An arginine stood out on the target, the flagellar protein FliE, projecting from a helix amid nonpolar side chains to meet aspartates on an 80-residue minibinder. Every structure and effect on binding described here was computed, not measured.

Target: MINPINFSSSAEAVSSSKQTTAQAQSGFAGALENALGTVNTSQQTANQMVTELASGNSNVDLHNVMIAMQKADVLLKTTVQVRDRVIEAYQEIMRMQV

Starting binder, the initial lead: SSFSSEEEKEEIKRRIKERLAPELILIGIAVLLEVLAKIINADPDEFSEEEIERFIDERIDGAVEALKSGDFEEKYENLQ

The binder's first helix lay along nonpolar target residues, including Phe28, Val82 and Tyr90, while its second faced target Lys77, Gln81, Arg85 and Glu92. All mutations were in the binder.

With valine in place of Leu20, glutamate in place of Asp57 and tryptophan in place of Leu67, the binder was predicted to fall far short of the current lead. No reliable complex emerged. Leu20 had touched target Met96, Asp57 had bonded to target Gln81 and Arg85, and Leu67 had grazed target Ile93. Glutamate kept the charge but lengthened the reach, one possible cause among several.

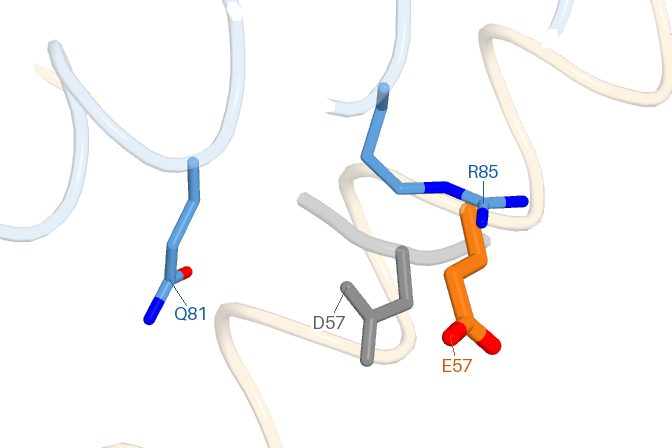
Glutamate in place of Asp57 near target Gln81 and Arg85, with old side chains gray, new ones orange and target residues blue. Throughout, dashed lines are the polar contacts of just the one model drawn; the text goes by what most predictions agree on, which may be fewer bonds.

The variant with glutamine in place of Leu32 and proline in place of Ile39 was dropped, with much worse predicted binding and an uncertain placement. Leu32 had nestled among target Ala31, Leu32, Ala35, Thr79 and Val82, and Ile39 against target Val74, Leu75 and Thr78. Burying an amide or interrupting the helix with proline could each have been costly.

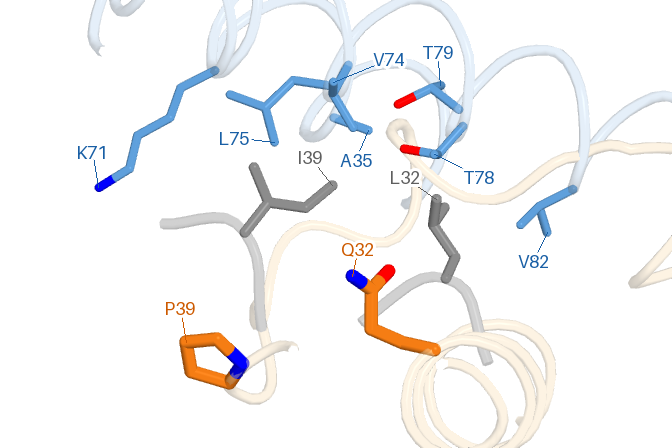
Glutamine in place of Leu32 and proline in place of Ile39, overlaid on the earlier pose near target Val74, Leu75 and Val82.

Lysine in place of Leu26, arginine in place of Glu53 and alanine in place of Ile56 gave far weaker modelled binding. Arg53 hydrogen-bonded to target Gln81, but Lys26 lost target Gln19, and binder Pro22 also left that loop. Alanine only brushed target Thr78, Gln81 and Val82, which isoleucine had covered, probably leaving a gap.

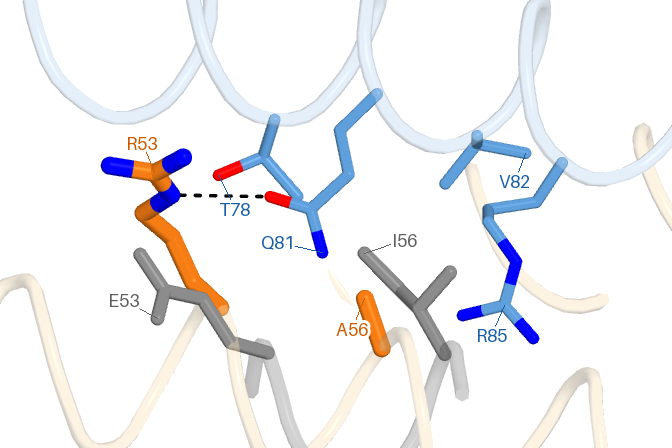
Alanine in place of Ile56 and arginine in place of Glu53, with target Thr78, Gln81, Val82 and Arg85.

Leucine in place of Phe47, serine in place of Asp57 and asparagine in place of Ile60 seemed highly unfavorable to predicted binding. The binder had no dependable position. Phe47 had covered target Gln70, Lys71 and Val74, while Asp57 and Ile60 had both held target Arg85. Losing charge and nonpolar support together may have undone that grip.

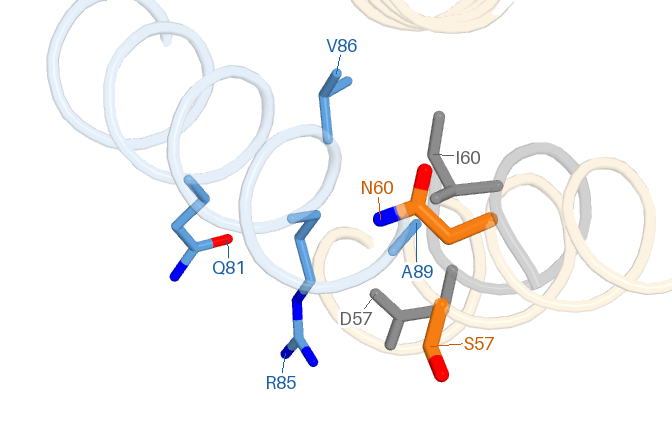
Asparagine in place of Ile60 and serine in place of Asp57, near target Gln81 and Arg85.

The computed call for methionine in place of Leu32, asparagine in place of Glu49 and glutamate in place of Asp57 was a large loss. The docking was unresolved. Asparagine could not reproduce Glu49's salt bridge to target Lys77, and flexible methionine may have fitted leucine's pocket poorly. Glutamate at 57 had again accompanied a steep drop, though never alone.

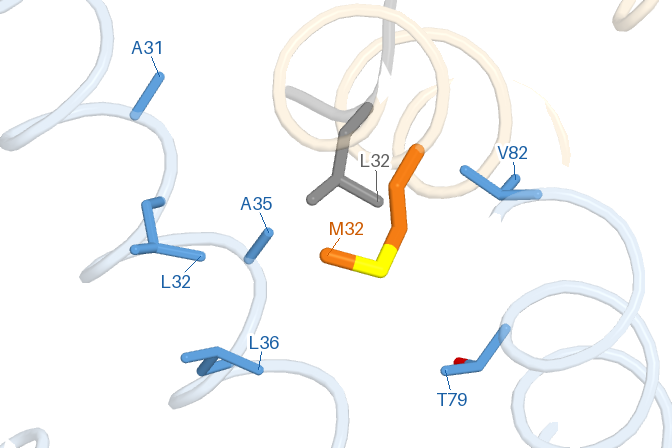
Methionine in place of Leu32, among target Ala31, Leu32, Ala35, Thr79 and Val82.

Given glutamine in place of Arg19 and arginine in place of Glu53, the variant was expected to bind far less strongly. Position 19 had no lasting target contact either way. Arg53 still touched target Gln81 but lacked Glu53's backbone hydrogen bond. Since the earlier Arg53 variant kept that bond and also fared badly, positive charge near target Lys77 and Arg85 was a likelier shared problem.

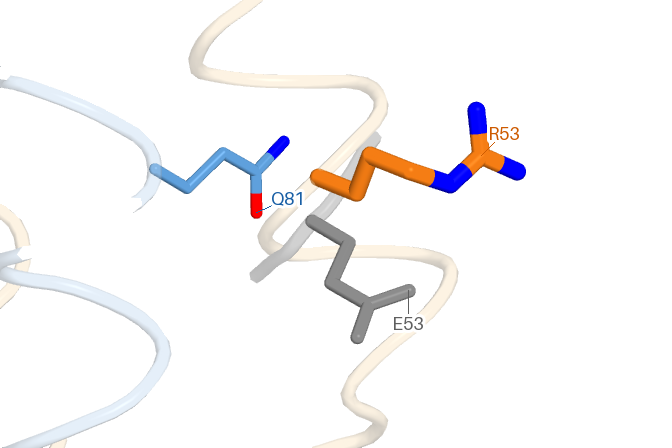
Arginine in place of Glu53, beside target Gln81.

Carrying alanine in place of Ile40, valine in place of Phe47 and aspartate in place of Glu49, the binder greatly underperformed the current lead in prediction. Ala40 gained a backbone hydrogen bond to target Lys71, but Val47 lost the ring's contacts and Asp49 its predecessor's salt bridge to target Lys77. Hydrogen bonds to target Gln81 also vanished. The shorter side chains apparently could not reach.

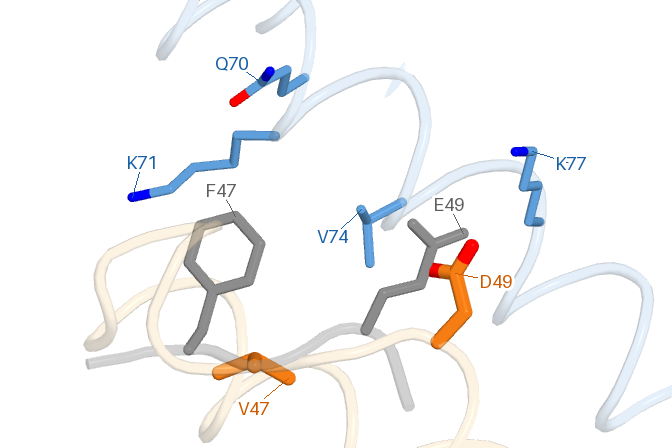
Aspartate in place of Glu49 and valine in place of Phe47, with target Gln70, Lys71, Val74 and Lys77.

The variant with arginine in place of Lys13, isoleucine in place of Glu18 and lysine in place of Ile56 was discarded, its predicted binding far worse. No trustworthy arrangement was found. Lys13 had touched target Val98, and Glu18 had skimmed target Thr21. Lysine at 56 was the most suspect, putting charge where isoleucine had met target Val82, close to target Arg85.

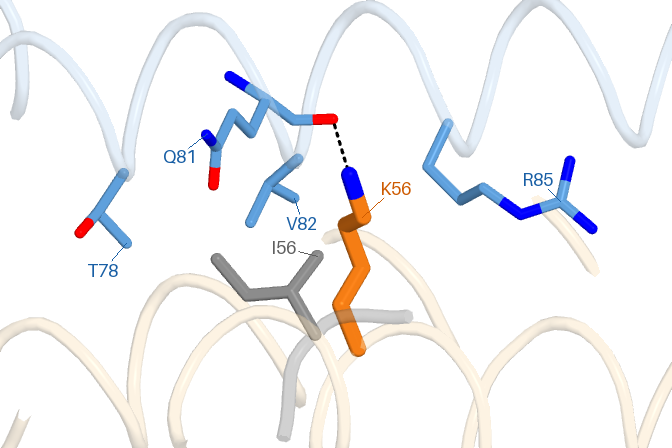
Lysine in place of Ile56, with target Thr78, Gln81, Val82 and Arg85.

Histidine in place of Lys17, serine in place of Leu26 and methionine in place of Ile39 produced a binder modelled as much weaker. Its position was uncertain, so the cause stayed open. Histidine may have lacked the reach for Lys17's hydrogen bond to the backbone of target Met94, and methionine may have overfilled the space beside target Leu75.

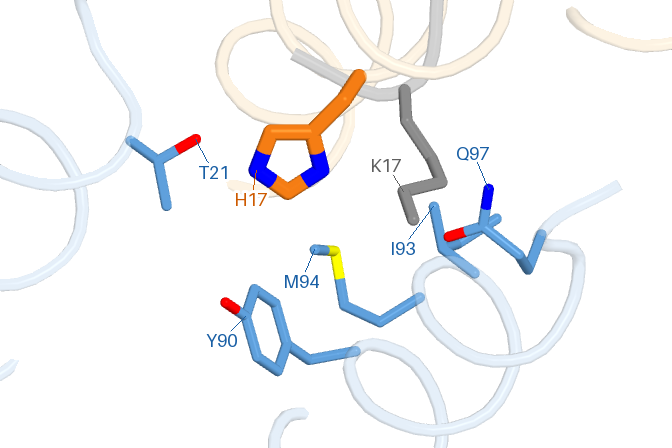
Histidine in place of Lys17, overlaid on the earlier pose near target Ile93, Met94 and Gln97.

Valine in place of Ile39, glutamine in place of Ile40 and leucine in place of Ile52 appeared to favor predicted binding, and this variant became the current lead. Val39 kept target Val74 and Leu75 while trading Thr78 for Lys71. Leu52 settled onto target Thr78, and Gln40 onto target Thr38, both previously just grazed. The combination perhaps seated the helices more snugly.

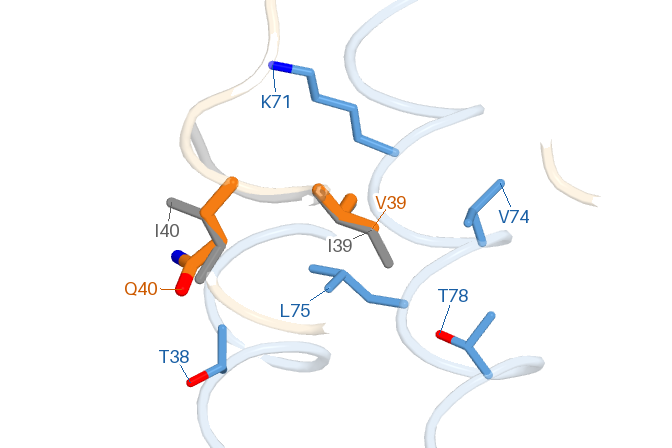
Valine in place of Ile39 and glutamine in place of Ile40, with target Thr38, Lys71, Val74, Leu75 and Thr78.

For methionine in place of Leu20 and valine in place of Pro22, the computed verdict was a gain, and both were carried forward. Met20 kept target Met96 and added Ile93. Val22 kept the target's Gln19 to Thr21 loop and added Ala24. Binder Leu24 also reached target Ile93, although Leu26 lost target Gln19. Broader nonpolar burial plausibly helped, as might removing a helical proline.

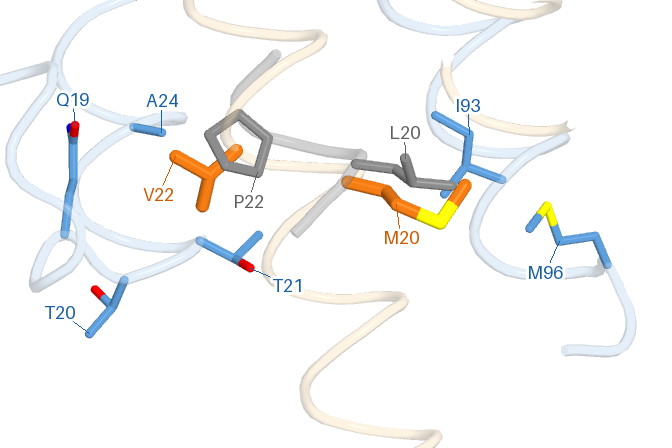
Valine in place of Pro22 and methionine in place of Leu20, with target Thr21, Ala24, Ile93 and Met96.

With leucine in place of Ile25 and tyrosine in place of Phe72, the variant was expected to bind as strongly as the current lead, which stayed. Leu25 retained target Ala24, Phe28 and Tyr90 and added Gln25, suggesting that this aromatic patch accepted either isomer. Position 72 remained off the interface.

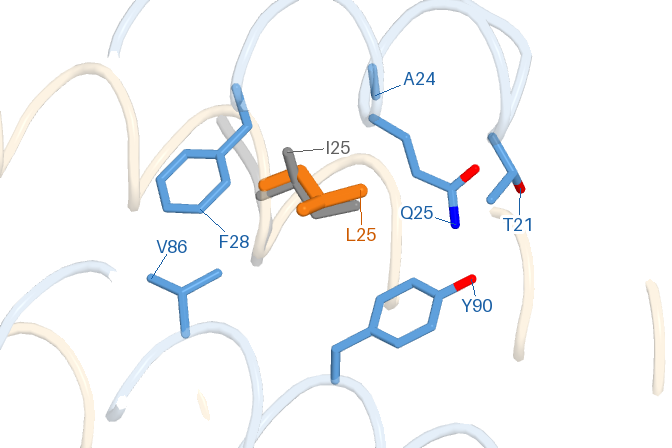
Leucine in place of Ile25, near target Ala24, Gln25, Phe28 and Tyr90.

Bearing leucine in place of Glu18, isoleucine in place of Glu53 and arginine in place of Glu77, the binder performed like the current lead in prediction and was not adopted. Leu18 reached target Met94, while Arg77 made no stable contact. Ile53 lay against target Thr78 and Gln81 without the backbone hydrogen bond, so neither that bond nor the acid seemed essential.

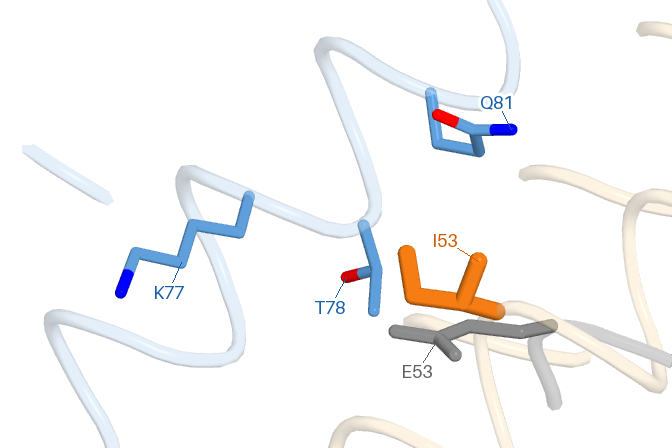
Isoleucine in place of Glu53, with target Lys77, Thr78 and Gln81.

The variant with valine in place of Leu36, asparagine in place of Asp57 and leucine in place of Tyr76 brought no predicted gain or loss and was set aside. Val36 kept target Leu75 but lost Ala35, and position 76 stayed clear of the target. Asn57 hydrogen-bonded to target Gln81 and Arg85, apparently compensating for the salt bridge.

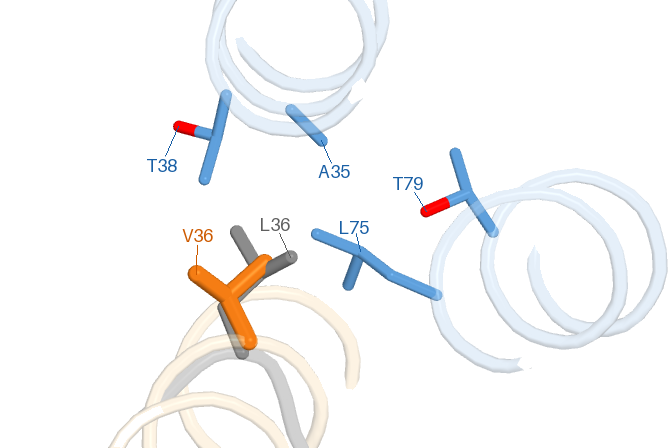
Valine in place of Leu36, near target Ala35 and Leu75.

Asparagine in place of Asp57 with arginine in place of Glu77 gave modelled binding on a par with the current lead, which was retained. With position 77 off the interface, this was a cleaner test of asparagine. It again bonded to target Gln81 and Arg85, suggesting that aspartate's shape mattered more than its charge.

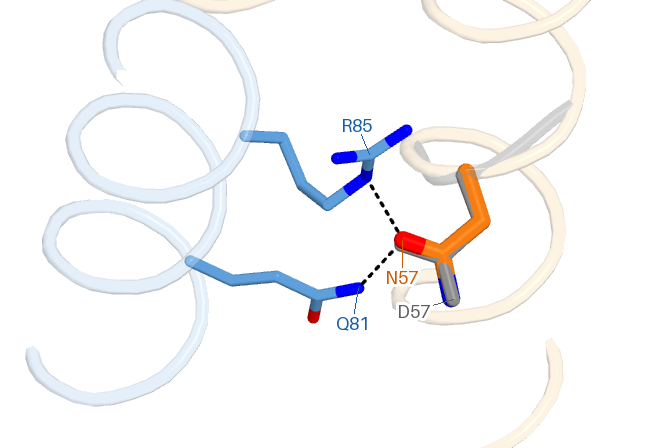
Asparagine in place of Asp57, with target Gln81 and Arg85.

Leucine in place of Glu18, glutamate in place of Leu33 and threonine in place of Val39 seemed inconsequential for predicted binding and were not kept. Leu18 only skirted the target, and position 33 did not engage it. Thr39 lost target Lys71 but held Leu75, probably because threonine shares valine's compact, branched shape.

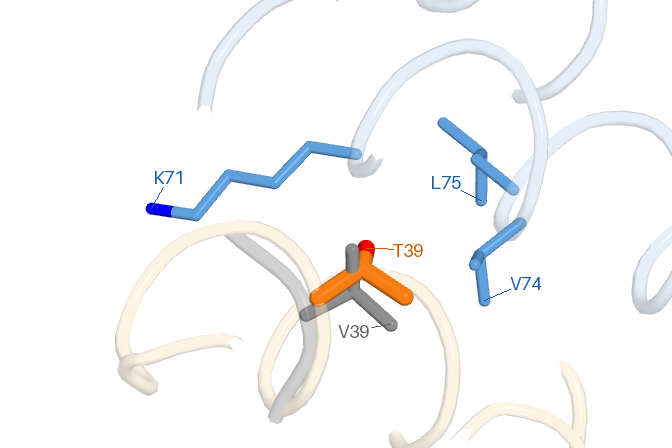
Threonine in place of Val39, near target Lys71, Val74 and Leu75.

The computed call for glutamine in place of Arg14 and asparagine in place of Asp57 was no change, and the current lead stood. Gln14 made only glancing contact with target Met94, while Asn57 once more replaced the salt bridge to target Arg85 with a hydrogen bond.

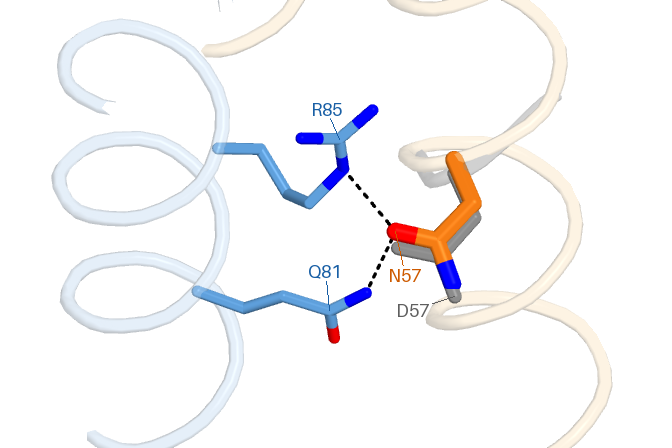
Asparagine in place of Asp57, beside target Gln81 and Arg85.

With leucine in place of Lys17, methionine in place of Val35 and serine in place of Gln40, the variant was expected to bind less strongly than the current lead. Met35 still touched target Thr78, and Ser40 gained a backbone hydrogen bond to target Lys71. Leucine, however, could not make Lys17's hydrogen bonds to the backbone of target Met94 and Met96, the likeliest cost.

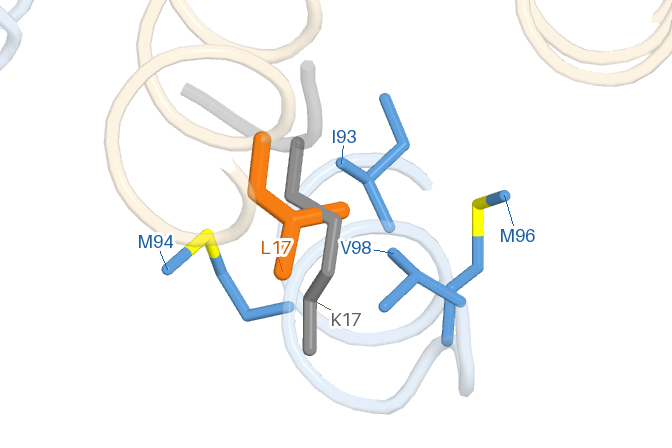
Leucine in place of Lys17, near target Ile93, Met94, Met96 and Val98.

The best design therefore carried Met20, Val22, Val39, Gln40 and Leu52. It had a confidently modelled interface and was predicted to bind better than the starting binder.

Final sequence: SSFSSEEEKEEIKRRIKERMAVELILIGIAVLLEVLAKVQNADPDEFSEEELERFIDERIDGAVEALKSGDFEEKYENLQ

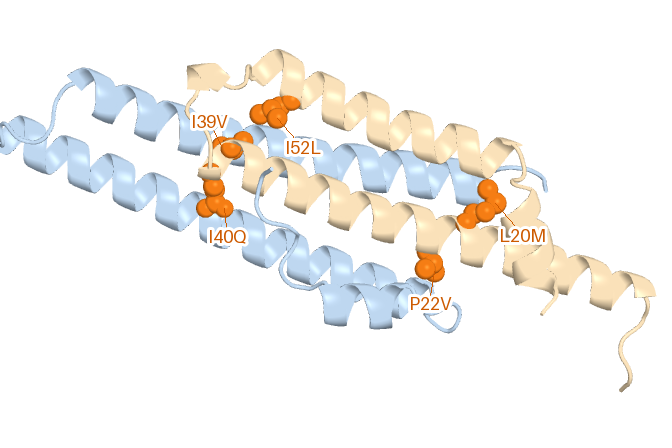
The final complex, with the target pale blue, the binder pale orange and the mutated side chains as orange spheres.

No mutation was tested alone, so preferences at single positions remained inferences. The predictions favored a continuous nonpolar face: binder Met20 and Leu24 on target Ile93, Val22 by target Ala24, isoleucine or leucine at 25 against target Phe28 and Tyr90, and Leu32 and Ile56 around target Val82. They also favored a compact branched residue at 39 by target Leu75, and leucine at 52 on target Thr78.

Around that face, they favored binder Lys17 bonding to the target backbone, Glu49 reaching target Lys77, and aspartate or asparagine at 57 meeting target Gln81 and Arg85, supported by binder Ile60 and Asp61. They argued for avoiding replacements of Leu32 or Ile56, smaller residues at 47 or 49, proline or methionine at 39, arginine at 53, and glutamate or serine at 57.